The target was a DUF2199 domain-containing protein from Streptomyces.

Target sequence: MTTTTDSAIGQWLAESLDAPQAVWEDWRSGPYTMLPTGVRLDAVRIPAELVHAAADSAIHATVAEHLTAVLDGPVICDPARWYYALVPPQTSETWASGLARCLSRGAWLGVPRTDLTEHAPLHWCVPMEYPARLCDPGVVAALIERGHEQLTPEHTEFRRPR

Starting binder sequence: GVKELIKAGEEAAKKYLEEEKDKPEDDPDEFLYVIDPEEITEEELAQIVKNLIDEVKNNGNLTPEQRAGIAHSIQFIIKFLKDLNK

Predicted complex (target, then binder):
Amino acid sequence: MTTTTDSAIGQWLAESLDAPQAVWEDWRSGPYTMLPTGVRLDAVRIPAELVHAAADSAIHATVAEHLTAVLDGPVICDPARWYYALVPPQTSETWASGLARCLSRGAWLGVPRTDLTEHAPLHWCVPMEYPARLCDPGVVAALIERGHEQLTPEHTEFRRPR
Amino acid sequence: GVKELIKAGEEAAKKYLEEEKDKPEDDPDEFLYVIDPEEITEEELAQIVKNLIDEVKNNGNLTPEQRAGIAHSIQFIIKFLKDLNK
Repeated sequence: MTTTTDSAIGQWLAESLDAPQAVWEDWRSGPYTMLPTGVRLDAVRIPAELVHAAADSAIHATVAEHLTAVLDGPVICDPARWYYALVPPQTSETWASGLARCLSRGAWLGVPRTDLTEHAPLHWCVPMEYPARLCDPGVVAALIERGHEQLTPEHTEFRRPR
Repeated sequence: GVKELIKAGEEAAKKYLEEEKDKPEDDPDEFLYVIDPEEITEEELAQIVKNLIDEVKNNGNLTPEQRAGIAHSIQFIIKFLKDLNK
């Protein structure tokens, strides 16, 4: 059962395509659809190990709580491999991190049905709160750097003085 | 050709998705959740679809859940190939 807010979020996502009815058909027949990035959103594809390191956990509830608090924006995950932080379109034009790729025009991303928030291979780790609510790219980059710092503990000895 | 592959993939996906319409949310295998031409060529995608179609038709050891998962993956690669060939 989809709520009115979930329907509005789903429709906003589906409007990445000229024919959004195809998206709703995909969600009726299966757990996810494919949407083009670079139209209404870009996606920063973050290796799961960086996210788990930043959250100091691989436990689903703990990671989801951490990402909700830090990113305050929608995250899709395939938690054995990737987290996808949804960011404004054209974020790829200014994205500088070499640790994660920003997916944009030409790419397609799996987007789960809005009610799939756990226990599916691809699901919403952090649901979209309202239509067009996206992550701040600077905050996403900071999360990635935090995870990187945790995975390279010998480098903490070289922190710049302040 | 690519048009014949698209038709074969659509038929395979339709057949096996309908057989498992109430399947669990668990996808049993690694699926492509990102399709990006900077990471994978059309030729590589076409080869993946050919392999997946062969698998779903000829591997008698697949569970119904695995068949449905493969069919779902075929469906989305075919959607991408159709978009490229418009």

All structures and outcomes here were predicted by a model, not measured in a laboratory.

## Trial 1: positions 76 and 80

The binder received arginine in place of Phe76 and tryptophan in place of Phe80, both in its third helix. Phe76 had rested against target Asp26, Tyr32, Thr33 and Met34, and Phe80 against target Trp108. Predicted binding was far weaker, and the starting sequence remained the working design. The variant could not be placed reliably on the target. A charge in a largely nonpolar site, added bulk at position 80, or both may have been responsible.

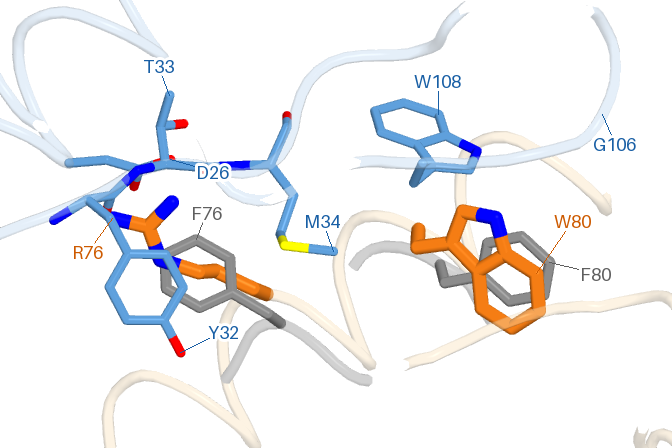
Arginine in place of Phe76 and tryptophan in place of Phe80, overlaid on the earlier pose near target Tyr32, Met34 and Trp108, with old side chains gray, new ones orange and target residues blue. Each close-up shows one of several predicted models, with close polar atoms joined by dashes; a bond that most other predictions lack is treated as absent in the text.

## Trial 2: positions 39 and 80

Tyrosine was put in place of Glu39, a loop residue salt-bridged to target Arg45 and Arg101, and isoleucine in place of Phe80, beside target Trp108. The pair was computed to be unfavorable and was dropped. The model gave no dependable pose. Removing the acidic partner of two arginines was a plausible cause, though neither substitution was tested alone.

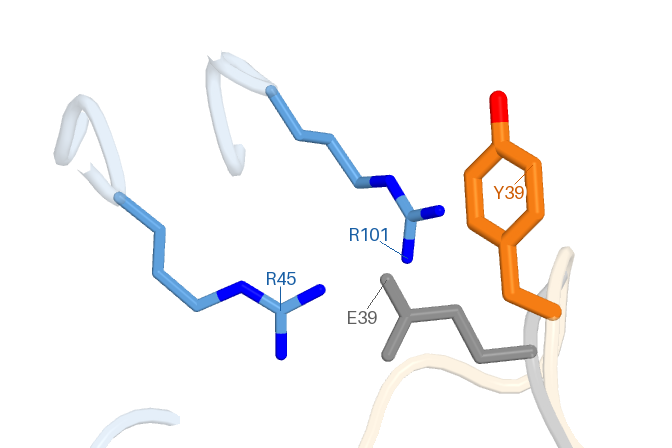
Tyrosine in place of Glu39, with target Arg45 and Arg101.

## Trial 3: position 27

This trial put isoleucine in place of Asp27, a loop residue touching target Pro121. Predicted binding was about the same, and aspartate stayed. Isoleucine lay against target Pro31 and Tyr32, while binder Pro24 reached target Pro31. Binder Lys23 met target Arg28 but also approached the like-charged target Arg113, possibly offsetting the new packing.

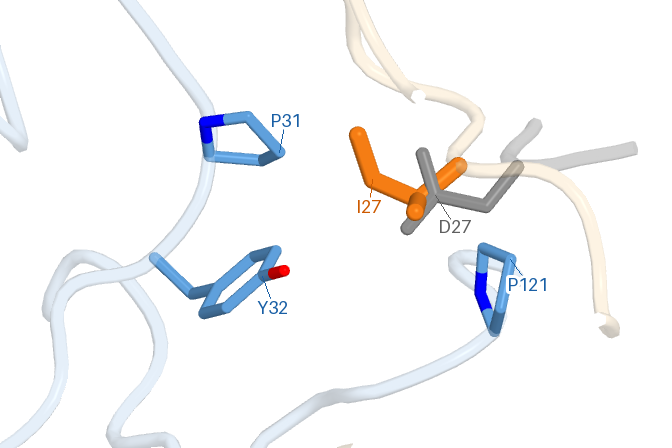
Isoleucine in place of Asp27, with target Pro31, Tyr32 and Pro121.

## Trial 4: position 36

Asparagine was tried in place of Asp36, a loop residue that paired with target Arg101 and touched target Ala107. The variant was about as likely to bind, by the model, and was not kept. Asparagine lost the salt bridge but contacted target Leu103 and Ala107, suggesting that this charge was dispensable or that packing compensated.

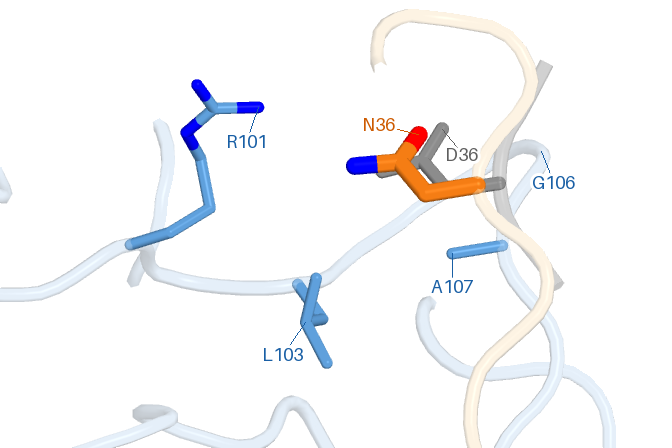
Asparagine in place of Asp36, with target Arg101, Leu103 and Ala107.

## Trial 5: position 83

The third helix received tryptophan in place of Asp83, which had no persistent target contact. The substitution was computed to be neutral and was set aside. The new ring met target Trp108, but contacts of binder His72 with target Tyr32 and binder Phe76 with target Asp26 disappeared, perhaps cancelling any benefit.

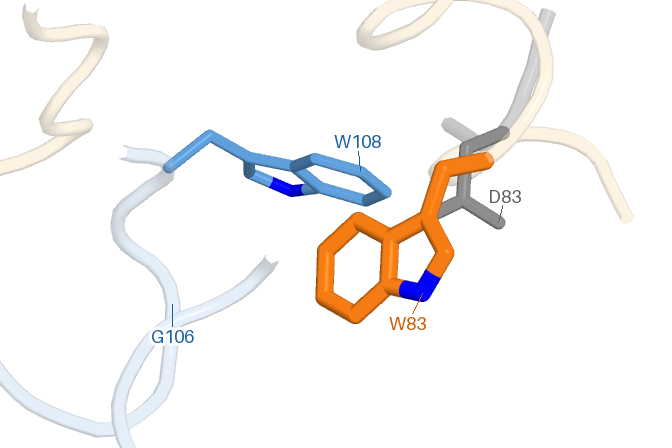
Tryptophan in place of Asp83, with target Gly106 and Trp108.

## Trial 6: position 20

Glycine went in place of Glu20, a loop residue without a stable partner on the target. The result was a predicted gain, and the variant became the working design. Glycine made no lasting contact either, so contacts did not explain the result. Its backbone freedom may have eased the loop's conformation.

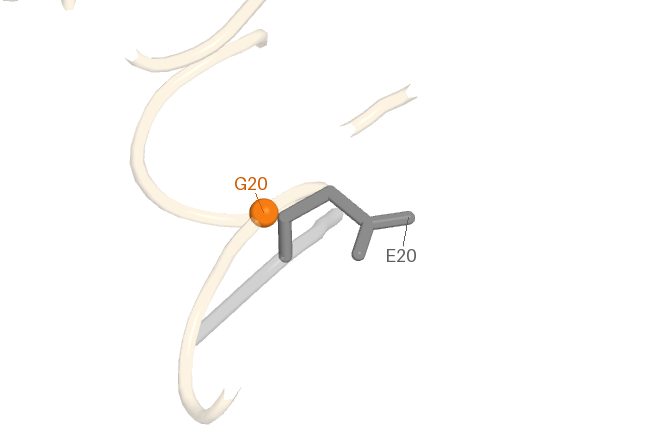
Glycine in place of Glu20, with no target residue near enough to draw.

## Trial 7: position 38

The binder's loop received tryptophan in place of Glu38, which lay against target Arg101. Predicted binding was weaker, so glutamate stayed. Tryptophan only grazed that arginine, and binder Glu39 also stopped packing against it. A bulky, neutral ring probably suited this positive patch less well than a flexible acid.

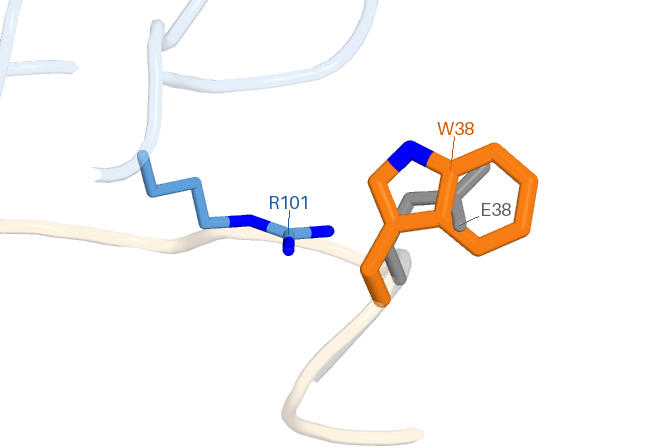
Tryptophan in place of Glu38, with target Arg101.

## Trial 8: positions 22 and 80

Valine was put in place of both Asp22, a loop residue with no consistent target contact, and Phe80, which touched target Trp108. By the model, the variant was more likely to bind, and both substitutions were carried forward. Val22 settled against target Gly30 and Pro31, while Val80 still met target Trp108. Binder Pro24, Asp27 and Lys79 gained contacts with target Pro31, Tyr32 and Trp108, respectively. Closer loop packing may have helped, but this trial could not apportion credit.

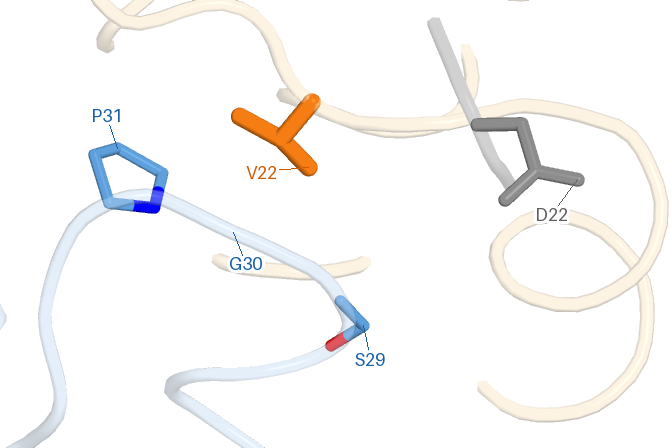
Valine in place of Asp22, with target Ser29, Gly30 and Pro31 and the old binder overlaid on the new pose.

## Trial 9: position 22

Glutamate was tried in place of Val22, which covered target Gly30 and Pro31. This brought a predicted loss, and valine was retained. Glutamate found no steady partner, and target Tyr32 lost both its contact with binder Asp27 and its backbone hydrogen bond with binder His72. Valine thus appeared useful in itself, probably anchoring the loop on a surface that offered an acid no complementary charge.

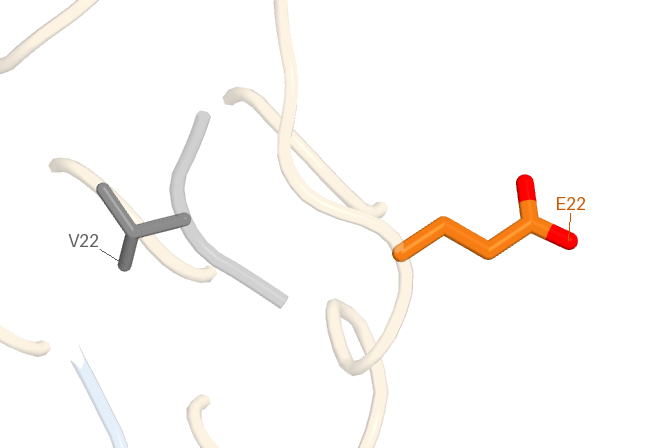
Glutamate in place of Val22, with the old binder overlaid on the new pose and no target residue near enough to draw.

## Trial 10: position 76

The third helix received leucine in place of Phe76, which contacted target Asp26, Tyr32, Thr33 and Met34. Predicted binding was far stronger, and leucine entered the working design. It kept the same partners. Binder Leu17 reached target Ser29, binder Gln75 hydrogen-bonded to that serine, and binder His72 met target Pro31, although binder Lys79 left target Trp108. A smaller side chain that, unlike arginine, remained nonpolar may have let the helix seat more closely.

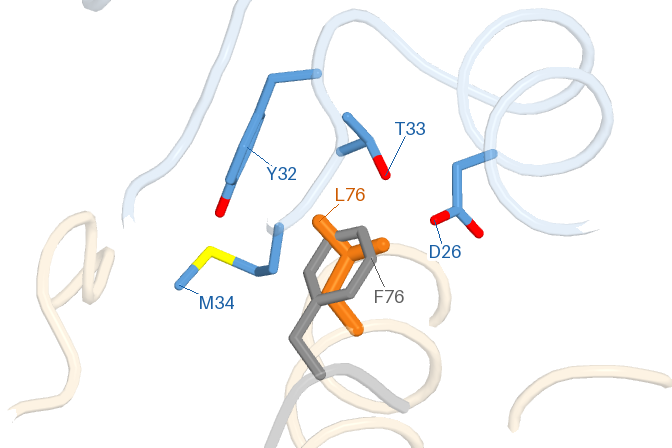
Leucine in place of Phe76, with target Asp26, Tyr32, Thr33 and Met34.

## Trial 11: position 83

Histidine went in place of Asp83, which by now touched target Trp108. Predicted binding was essentially unchanged, and aspartate stayed. Histidine met the same tryptophan, suggesting that this contact did not depend on a negative charge.

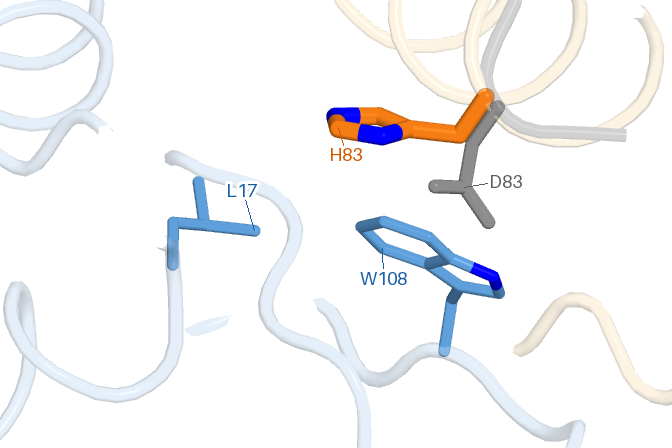
Histidine in place of Asp83, with target Leu17 and Trp108.

## Trial 12: position 27

Isoleucine was again put in place of Asp27, which lay against target Pro121. The substitution was computed to be favorable and was kept. Isoleucine moved onto target Pro31 and Tyr32. Binder Val22, Phe31 and Lys79 gained contacts with target Ser29, Met34 and Trp108, respectively, while binder Phe31 left target Tyr32 and binder Tyr33 left target Asp78. Isoleucine had reached the same rings without benefit in trial 3, so the value of this nonpolar packing probably depended on the intervening substitutions.

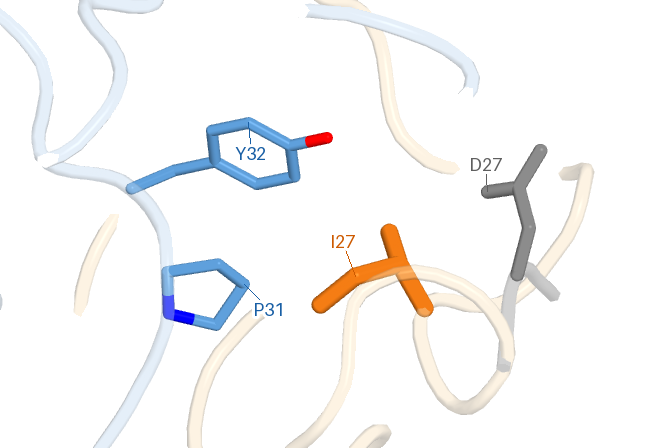
Isoleucine in place of Asp27, with target Pro31 and Tyr32 and the old binder overlaid on the new pose.

## Trial 13: positions 19 and 22

This trial combined tryptophan in place of Glu19, a loop residue salt-bridged to target Arg28, with phenylalanine in place of Val22, which lay along target Ser29, Gly30 and Pro31. The variant was less likely to bind, by the model, and was dropped. Trp19 had no stable contact. Phe22 kept valine's packing partners but lost its backbone hydrogen bond to target Ser29. Either loss may have outweighed a new hydrogen bond between binder Lys79 and target Thr33.

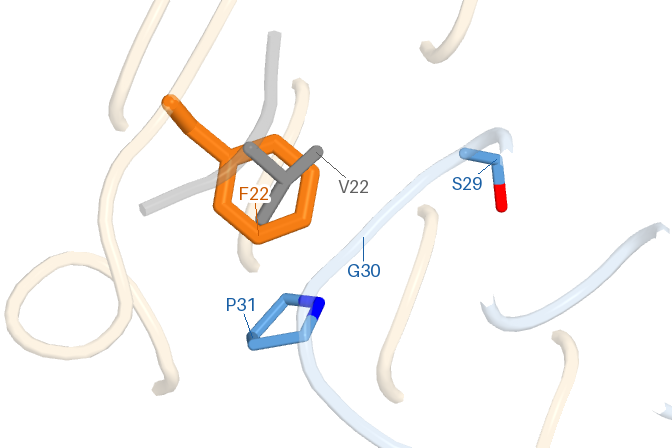
Phenylalanine in place of Val22, with target Ser29, Gly30 and Pro31.

## Trial 14: position 75

The third helix received lysine in place of Gln75, which hydrogen-bonded to target Asp26 and Ser29. Neither gain nor loss was predicted, and glutamine stayed. Lysine formed a salt bridge with target Asp26, binder Lys79 hydrogen-bonded to target Thr33, and binder His72 left target Pro31. The exchange of interactions appeared roughly even.

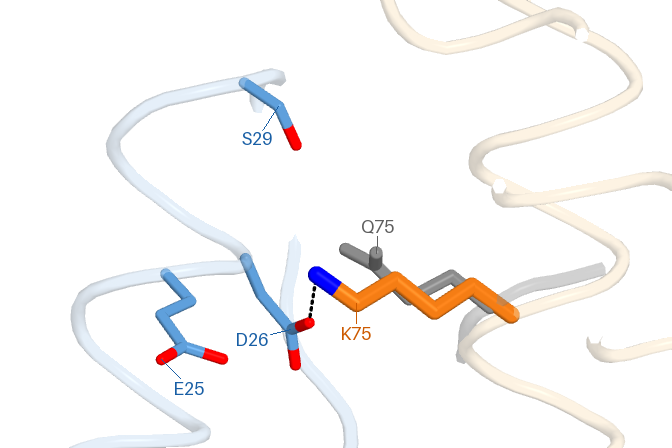
Lysine in place of Gln75, with target Glu25, Asp26 and Ser29.

## Trial 15: positions 22 and 83

Lysine was put in place of Val22, which lay along target Ser29 to Pro31, and isoleucine in place of Asp83, beside target Trp108. Predicted binding was weaker, and neither was kept. Lys22 hydrogen-bonded to the backbone of target Ser29 but lost the backbone-to-backbone bond and the contact with target Pro31. Ile83 still met target Trp108. Binder Tyr33 shifted from target Tyr32 to target Asp78, and binder Lys79 traded packing against target Leu17 and Trp108 for a hydrogen bond to target Thr33. Position 22 seemed the likelier cause, given the earlier tolerance at 83, but the effects were not separated.

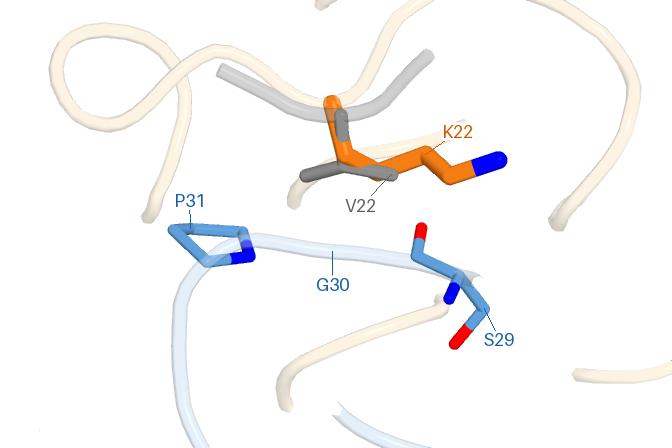
Lysine in place of Val22, with target Ser29, Gly30 and Pro31.

## Trial 16: position 72

Tyrosine went in place of His72 in the third helix. Histidine had touched target Asp26, Gly30 and Pro31 and hydrogen-bonded to target Ser29 and the backbone of target Tyr32. The substitution was computed to be neutral and was not adopted. Tyrosine covered a similar surface and hydrogen-bonded to the backbones of target Asp26 and Tyr32. However, binder Val22 withdrew from target Ser29 and Gly30, and binder Ile27 from target Pro31, suggesting that the larger ring fitted at the loop's expense.

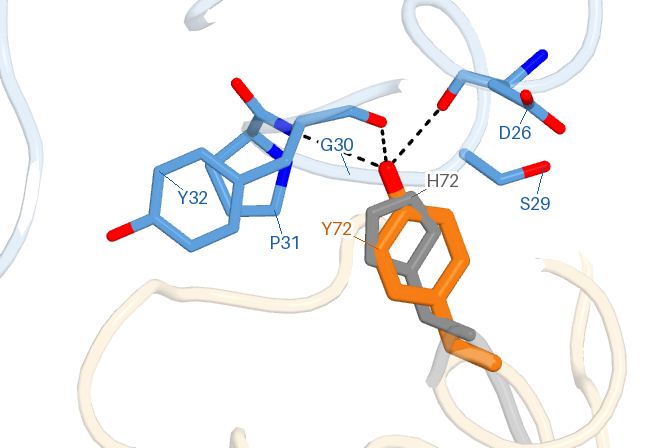
Tyrosine in place of His72, with target Asp26, Ser29, Gly30, Pro31 and Tyr32.

## Trial 17: positions 33 and 36

The loop received phenylalanine in place of Tyr33 and tryptophan in place of Asp36. Tyr33 had touched target Tyr32 and Leu122 and shared a backbone hydrogen bond with target Gly110, while Asp36 had paired with target Arg101 and touched target Ala107. A large predicted loss followed, and the working design stood. Phe33 held no steady contact, Trp36 only brushed target Trp108, and binder Pro37 left target Gly106. The missing hydroxyl, the bulk at position 36, or both may have dislodged this segment. Charge loss alone seemed less likely, since asparagine had been tolerated at 36.

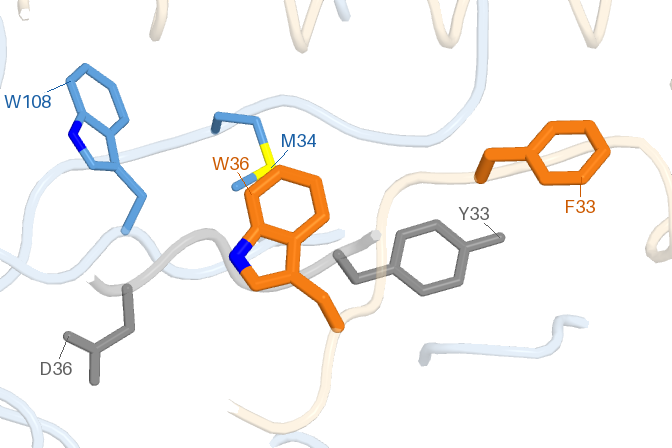
Phenylalanine in place of Tyr33 and tryptophan in place of Asp36, with target Met34 and Trp108 and the old binder overlaid on the new pose.

## The best design

The best design, from trial 12, carried Gly20, Val22, Ile27, Leu76 and Val80. Its predicted binding was far stronger than that of the starting binder, and its interface was modelled with confidence.

Final sequence: GVKELIKAGEEAAKKYLEEGKVKPEDIPDEFLYVIDPEEITEEELAQIVKNLIDEVKNNGNLTPEQRAGIAHSIQLIIKVLKDLNK

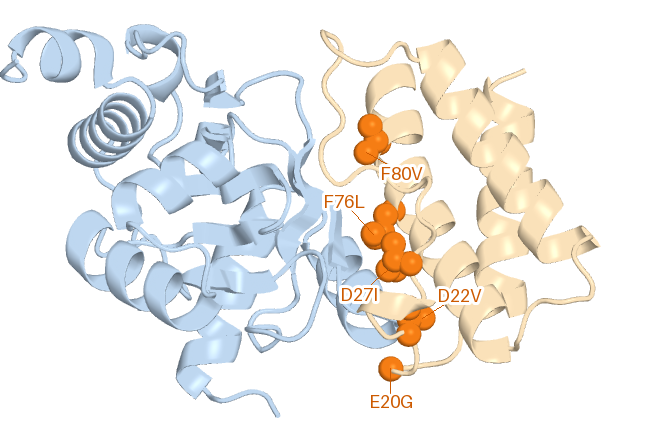
The whole final complex, with the target pale blue, the binder pale orange and side chains that differ from the start as orange spheres.

## What the predictions favored

Around target Ser29 to Met34, the predictions favored compact nonpolar side chains: above all leucine at binder position 76, along with valine at 22 and, once the other substitutions were present, isoleucine at 27. Glycine was preferred at 20, where it eventually shared a backbone hydrogen bond with target Arg28. Binder Val80 fitted against target Met34 and Trp108, although its own contribution was never isolated.

Binder Tyr33, Val34 and Ile35 supplied further packing, with backbone hydrogen bonds to target Gly110 and Trp108. Acids at binder positions 19, 36, 38 and 39 complemented the target's arginines, though asparagine served equally at 36. Binder positions 72 and 75 accepted other hydrogen-bonding side chains, and 83 tolerated tryptophan or histidine.

The predictions argued against glutamate at binder position 22 and tryptophan at 38. With less certainty, because these substitutions came in pairs, they also argued against arginine at 76, lysine or phenylalanine at 22, removing the hydroxyl of Tyr33, and aromatic rings in place of the acids at 19, 36 and 39.